# Reshaping a nanobody against a fungal glutathione S-transferase-like protein

The starting design is a nanobody modelled on a largely helical surface of the glutathione S-transferase UstS-like C-terminal domain-containing protein from Tetrapyrgos nigripes. Every structure and binding effect described here is computed, not measured.

Target sequence: MPSNTRALQLAFEEAVPANIGPMFQFILIKLCDVVNPASKEYFRRTRISLFGKSVEDLVPKGKSAKVEWKKLEDGFGKIAGWMKEDKFIMGDTASFADFVIGGFLIMSKIAWGEDSQEWKDIAGWQDGRWSKLVKNLEPYYSK

Starting nanobody: EVQLVESGGGLVQAGGSLRLSCVASGITLRGAILAWYRQPPGNERDWVATIWFSYPLYADSVKGRFTVSRDNAKNTLYLQMNSLEPEDTATYYCWDMLGNIWGQGTLVTVSS

The predicted pose of the binder on its target:
Amino acid sequence: MPSNTRALQLAFEEAVPANIGPMFQFILIKLCDVVNPASKEYFRRTRISLFGKSVEDLVPKGKSAKVEWKKLEDGFGKIAGWMKEDKFIMGDTASFADFVIGGFLIMSKIAWGEDSQEWKDIAGWQDGRWSKLVKNLEPYYSK
Amino acid sequence: EVQLVESGGGLVQAGGSLRLSCVASGITLRGAILAWYRQPPGNERDWVATIWFSYPLYADSVKGRFTVSRDNAKNTLYLQMNSLEPEDTATYYCWDMLGNIWGQGTLVTVSS
């Protein structure tokens, strides 16, 4: 990337968490399960909770869950609006900012599972833009 | 070798403040999902706060009193703890979630 675009990329990298960070309320408990499979078995066997009551209490419920999930959809929508029809944030070339969003999307798919309602929602938002982004980034991850 | 090292714990009176630090080596914290956990004596380890870039989340028990932040230039995660209560007494750990790397902890004791 040209050095004169670095400030813009850094600004976008801060804007992404500002808009989709609310997803952590829903997903933190699942991320802990996914990233620690051996630890999960150990904690189950020894009755040591990797999560505390505090993580379980973080998960929005009832009306709050619907409100927070809609905020997340709107946050993704805002990012999609900035990208318009571009394949990647900087146009046709993937940059670090694309891997920030893409990495988080891939983690979400793994954490909830491809068949989960949570992933199906995200994959369908903004005309399937996010599933397309994940697909477009696959050559960079699988190789 | 990848390491996280916490510091800044100690004995403090109720109502007081402490700032904990977690210095990373062998990895960059930029873009990482970082968390503070605490383990009160005789109890399970419980979540305190998480930060991704500059977006924080807090457990209800510490919201408004604790602030998590990071300094990427120093490769350091911080936890500013204000209005401390005896219930905040615990060993505090930092955690790099995606790397699954824990620090060794720093003890905070809050006396009444």
């Amino acid at each position: 990337m040209p050095s004169n675009t670095r400030a813009l990329q850094l600004a976008f990298e801060e804007a992404v968490p500002a808009n989709i960070g609310p997803m952590f309320q829903f997903i933190l408990i699942k991320l802990c399960d996914v990233v620690n499979p051996a630890s999960k078995e150990y904690f189950r066997r020894t009755r040591i909770s990797l999560f505390g009551k505090s993580v379980e209490d973080l998960v929005p419920k009832g009306k709050s869950a619907k409100v927070e999930w809609k905020k997340l959809e709107d946050g993704f929508g805002k990012i999609a609006g900035w990208m318009k029809e571009d394949k990647f944030i900087m146009g046709d070339t993937a940059s670090f900012a694309d891997f920030v969003i893409g990495g988080f999307l891939i983690m979400s798919k793994i954490a909830w599972g491809e068949d989960s309602q949570e992933w199906k929602d995200i994959a369908g938002w903004q005309d399937g833009r996010w599933s397309k982004l994940v697909k477009n980034l696959e050559p960079y991850y699988s190789k | 070798e990848v390491q996280l090292v916490e510091s800044g714990g100690g004995l403090v009176q109720a109502g007081g403040s402490l700032r904990l630090s977690c210095v990373a080596s062998g990895i960059t914290l930029r873009g990482a999902i970082l968390a503070w956990y605490r383990q009160p004596p005789g109890n399970e380890r419980d979540w305190v706060a998480t930060i991704w870039f500059s977006y924080p989340l807090y457990a209800d028990s510490v919201k408004g009193r604790f602030t998590v932040s990071r300094d990427n230039a120093k490769n350091t995660l911080y936890l500013q703890m204000n209005s401390l209560e005896p219930e905040d007494t615990a060993t505090y750990y930092c955690w790099d979630m995606l790397g699954n790397i824990w620090g060794q902890g720093t003890l905070v004791t809050v006396s009444s």

Residues are numbered sequentially along each chain, without an antibody numbering scheme.

In CDR2, the nanobody's W52, F53, Y55 and L57 cover a mostly nonpolar target patch that includes P17, G21, F24 and V100. Beside it, the nanobody's R30 forms a salt bridge with target E13, and its S54 hydrogen-bonds to target E14. In CDR3, W95, M97 and L98 lie against target L28, L31, C32, V35 and M107. Framework residues D46 and W47 meet the target around G52 to L58.

Each design below adds replacements to the template, meaning the best nanobody so far, and is compared with it.

## T50F and S54G

After T50F and S54G, the nanobody shows a predicted loss in affinity relative to the template. In CDR2, T50 only grazes target L28, while S54 hydrogen-bonds to target E14. Phenylalanine may be too bulky for the first site, and glycine gives up the hydroxyl at the second. The variant has no reliable pose, so neither explanation can be checked. The template stays.

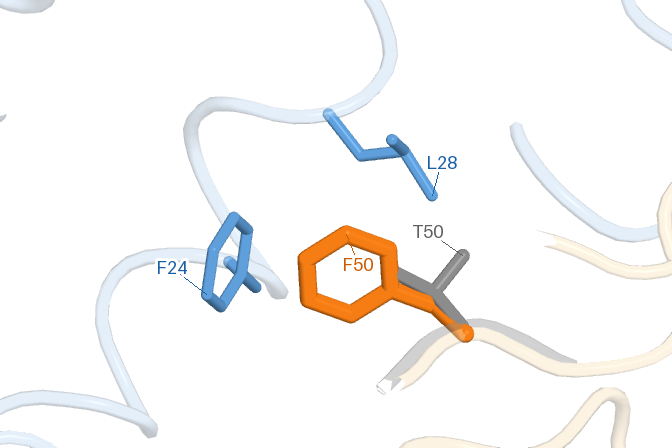
T50F overlaid on the template's pose near target F24 and L28, with the old side chain gray, the new one orange and target residues blue. Throughout, dashed lines are the polar contacts of just the one model drawn; the text follows the consensus of the predictions, so the two can differ.

## R30K and A59V

With R30K and A59V in place, the target is predicted to be engaged worse than by the template. R30, in CDR1, pairs with target E13 and rests on target F96. Lysine keeps the charge but lacks the flat guanidinium group that may suit both partners. Valine adds bulk in CDR2, where A59 just brushes target S54. No dependable pose emerges, and both replacements are dropped.

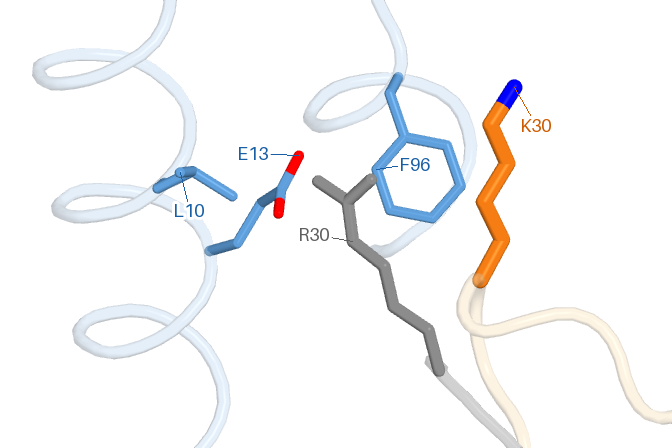
R30K overlaid on the template's pose near target L10, E13 and F96.

## Y55F and M97L

The predicted affinity conferred by Y55F and M97L exceeds that of the template. F55 keeps the tyrosine's contacts with target P17, G21 and P22, a surface that offers a hydroxyl little to bond with. In CDR3, L97 retains target L31 but loses methionine's packing against L28. Elsewhere, the nanobody's W52 gains contact with target G21, and its F53 with target F96. A snugger CDR2 may explain the gain, though neither replacement can take sole credit. This design becomes the template.

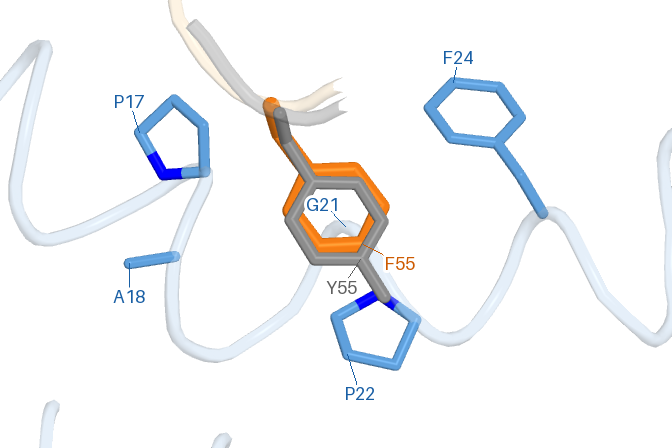
Y55F beside target P17, A18, G21, P22 and F24.

## F53Y and L98M

When F53Y and L98M are tried, modelled binding drops sharply. The template's F53 sits against target E13, P17, F96 and V100, and tyrosine brings a hydroxyl into this largely nonpolar site. At the CDR3 position, L98 lightly touches target V35 and M107, and methionine is longer and more flexible. Both changes are chemically modest, and without a trustworthy pose the size of the loss is unexplained. The template is kept.

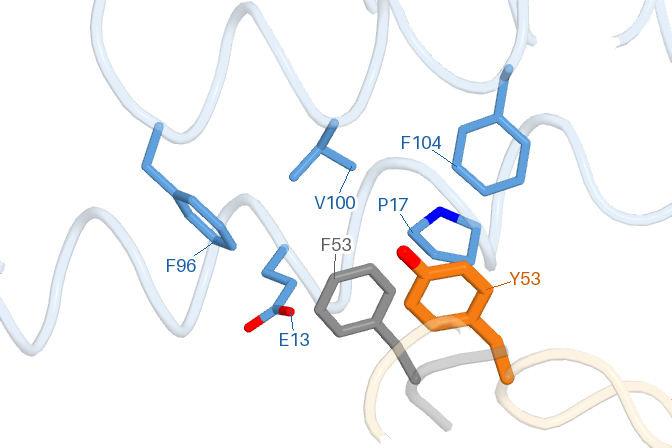
F53Y with target E13, P17, F96, V100 and F104.

## S54G and L98M

The combination of S54G and L98M is predicted to hurt binding badly. Glycine cannot make serine's hydrogen bond to target E14, and methionine again alters the light contact with target V35 and M107. The complex cannot be placed with confidence. L98M is shared with the previous design, which makes it a suspect without proving the case. Neither replacement is kept.

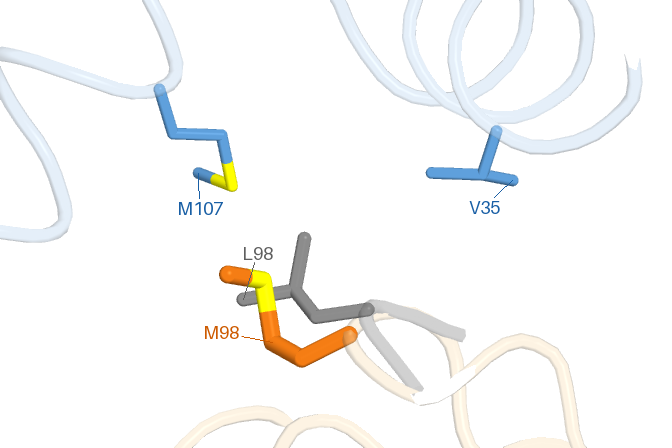
L98M overlaid on the template's pose near target V35 and M107.

## F53Y, S54G and L98M

After F53Y, S54G and L98M together, the nanobody is expected to lose affinity relative to the template. Y53 keeps the phenylalanine's partners, target E13, P17, F96 and V100, so tyrosine can fit here. G54 only skims target E14, with no hydrogen bond. M98 settles against target M107, but the nanobody's W95 loses contact with target F51.

The loss is smaller than with either of the two preceding pairs, so these effects do not simply add up. The template is unchanged.

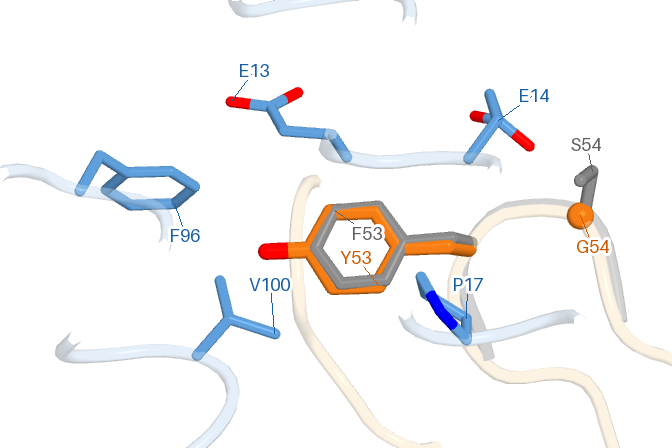
F53Y and S54G among target E13, E14, P17, F96 and V100.

## F53Y, S54G and P56A

With F53Y, S54G and P56A in place, the modelled nanobody engages the target better than the template does. Y53 again preserves the ring's contacts, while G54 gives up the bond to target E14 and grazes E13. Neither proline nor alanine at 56 touches the target steadily. The nanobody's L57 gains packing against target Q25, and its R30 loses contact with target F96.

Removing proline and introducing glycine may let CDR2 relax into a better fit. However, this design differs from the previous one both in having A56 and in retaining L98, so P56A is not isolated. All three replacements pass into the new template.

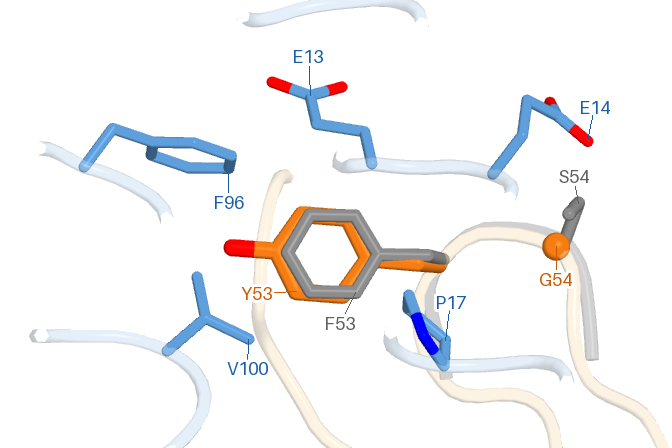
F53Y and S54G beside target E13, E14, P17, F96 and V100.

## T50I and L97F

The computed affinity conferred by T50I and L97F trails far behind the template's. T50 makes only glancing contact with target L28, and L97 rests against target L31. Both replacements add hydrophobic bulk, and a rigid ring at 97 may crowd the target helix. With no reliable pose, crowding remains a guess. The template stands.

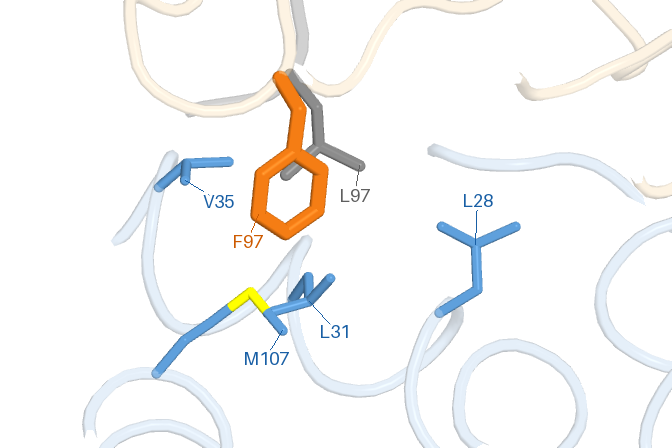
L97F overlaid on the template's pose near target L28, L31, V35 and M107.

## L57D and L98D

On trying L57D and L98D, binding drops steeply, per the model. L57 lies against target F24, Q25 and L58, and L98 against target M107. Aspartate is shorter and charged, so it probably sacrifices packing and is costly to strip of water on these mostly greasy surfaces. No convincing pose is found, and both leucines stay.

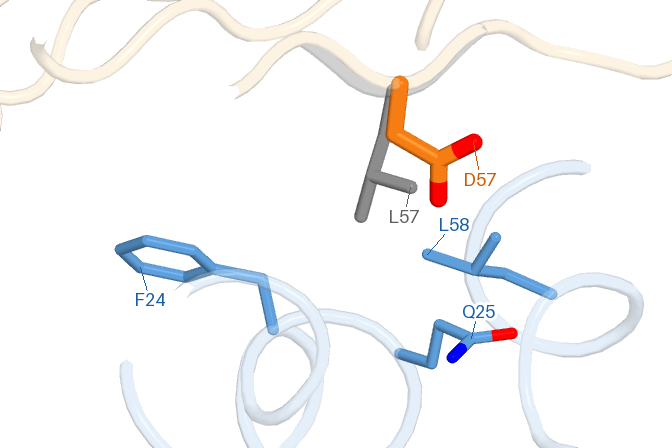
L57D overlaid on the template's pose near target F24, Q25 and L58.

## W52I, Y53K and A59Y

The change to W52I, Y53K and A59Y severely hurts predicted binding. The template's W52 spans target P17, I20, G21, F24, V100 and F104, an area isoleucine is unlikely to cover. Lysine at 53 could pair with target E13 but removes the ring lying on P17, F96 and V100. Tyrosine at 59 adds a large group where alanine scarcely reaches target S54. The pose is unresolved, the blame cannot be divided, and the template remains.

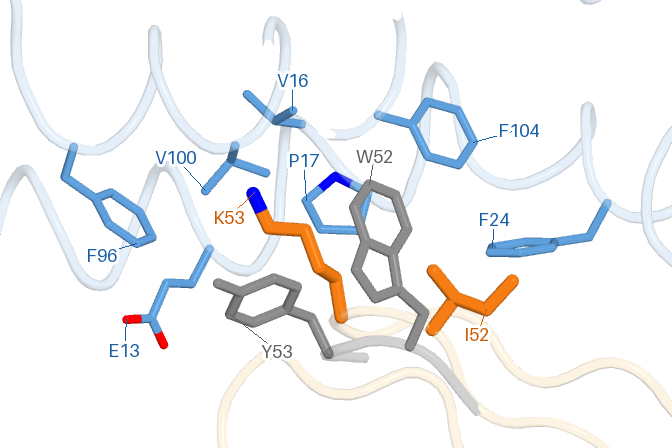
W52I and Y53K overlaid on the template's pose near target E13, V16, P17, F24, F96, V100 and F104.

## Y53M and F55M

After Y53M and F55M, the nanobody shows a large computed loss in affinity. In the template, both rings touch target P17, with Y53 extending to F96 and V100, and F55 to G21, P22 and F24. Methionine is nonpolar but has no rigid, flat face. Although no firm pose is available, the result suggests that hydrophobicity alone is insufficient at one or both sites. The rings are retained.

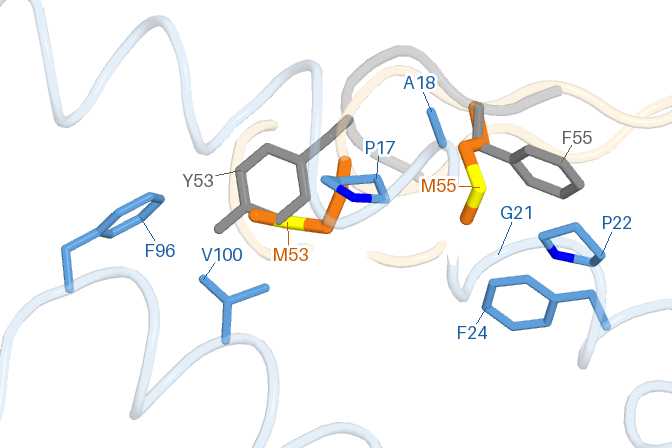
F55M and Y53M overlaid on the template's pose near target P17, A18, G21, P22, F24, F96 and V100.

## I33M and Y53R

With I33M and Y53R in place, predicted engagement is far worse than with the template. The nanobody adopts a different pose. R53 forms salt bridges with target E13 and E14 and still touches P17, but leaves F96 and V100. In CDR1, I33 had contacted target F24 and M107, whereas M33 meets target L50. The new charge pairs apparently cannot make up for the lost nonpolar packing. The template is kept.

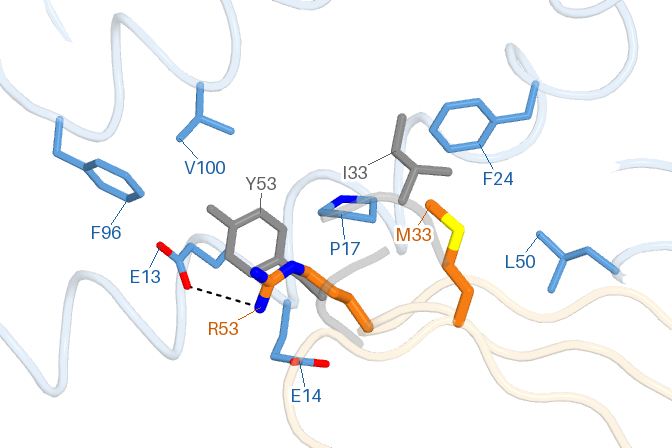
Y53R and I33M with target E13, E14, P17, F24, L50, F96 and V100.

## L57F, L98Q and N100Y

The affinity expected from L57F, L98Q and N100Y falls far short of the template's. Phenylalanine enlarges the side chain fitted against target F24, Q25 and L58. Glutamine puts a polar amide beside target M107. Tyrosine removes the CDR3 asparagine that hydrogen-bonds to the backbone of target V35. Any of these could be costly, and the lack of a reliable pose leaves the question open. None is carried forward.

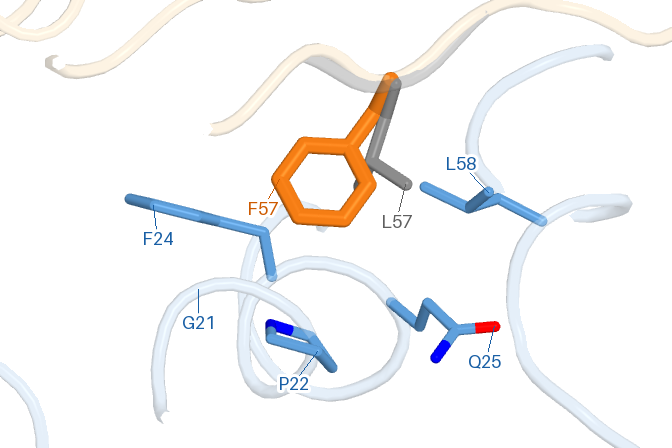
L57F overlaid on the template's pose near target G21, P22, F24, Q25 and L58.

## I33Y and W52V

When I33Y and W52V are tried, modelled binding falls heavily. Tyrosine demands more room where I33 meets target F24 and M107, while valine removes most of the side chain covering the patch from target P17 to F104. There is no dependable pose. As with W52I, a small aliphatic residue at 52 accompanies a large loss, though neither is tested alone. The template stays.

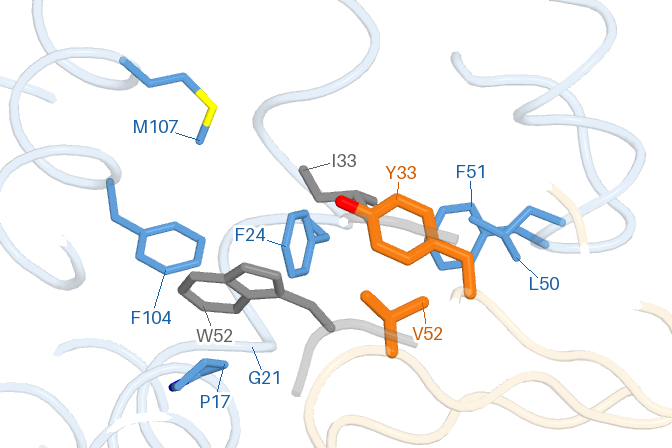
W52V and I33Y with target P17, G21, F24, L50, F51, F104 and M107.

## G54N and L97I

The G54N and L97I change is predicted to help binding. Where glycine only brushed target E13, N54 rests against target E14 and hydrogen-bonds to its backbone. I97 trades leucine's packing on target L31 for light touches on L28, L31 and V35, and the nanobody's I33 loses contact with target M107. The new hydrogen bond is the more evident source of the gain, but the replacements are not tested separately. Both are carried forward.

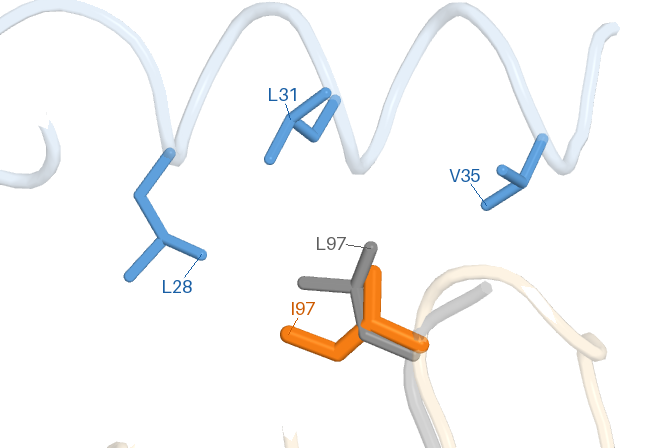
L97I beside target L28, L31 and V35.

## The resulting nanobody

The design with N54 and I97 is the best overall. It differs from the start by F53Y, S54N, Y55F, P56A and M97I. Its predicted binding is far better than the start's, and its interface is modelled with confidence.

Final nanobody: EVQLVESGGGLVQAGGSLRLSCVASGITLRGAILAWYRQPPGNERDWVATIWYNFALYADSVKGRFTVSRDNAKNTLYLQMNSLEPEDTATYYCWDILGNIWGQGTLVTVSS

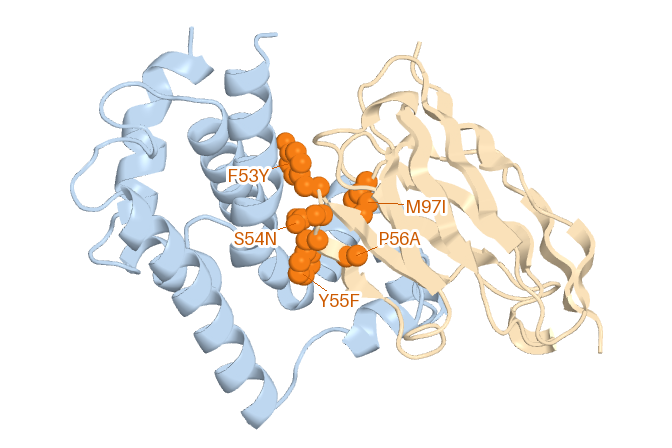
The whole final complex, with the target pale blue, the nanobody pale orange and side chains that differ from the start as orange spheres.

## What this target wants from a binder

The predictions favor an aromatic CDR2 over the target patch formed by P17, G21, F24, F96, V100 and F104: tryptophan at 52, tyrosine or phenylalanine at 53, and phenylalanine at 55. Along the acidic edge, the best design pairs its R30 with target E13 and its N54 with the backbone of target E14, with alanine in place of proline at 56.

Around this core, the models favor medium-sized aliphatic residues, with isoleucine at 33 and 97 and leucine at 57 and 98. The nanobody's N100 bonds to the target backbone at V35. Its Y37, D46, W47 and W95 also contribute contacts, though they are never varied.

The changes to avoid, on these predictions, are shrinking W52, trading the rings at 53 and 55 for flexible or charged chains, putting polar groups at 57 or 98, and adding bulk at 33, 50 or 59 or a ring at 57 or 97. L98M also appears only in designs that fare worse. Because every replacement is tested in company, these preferences are inferences from combinations.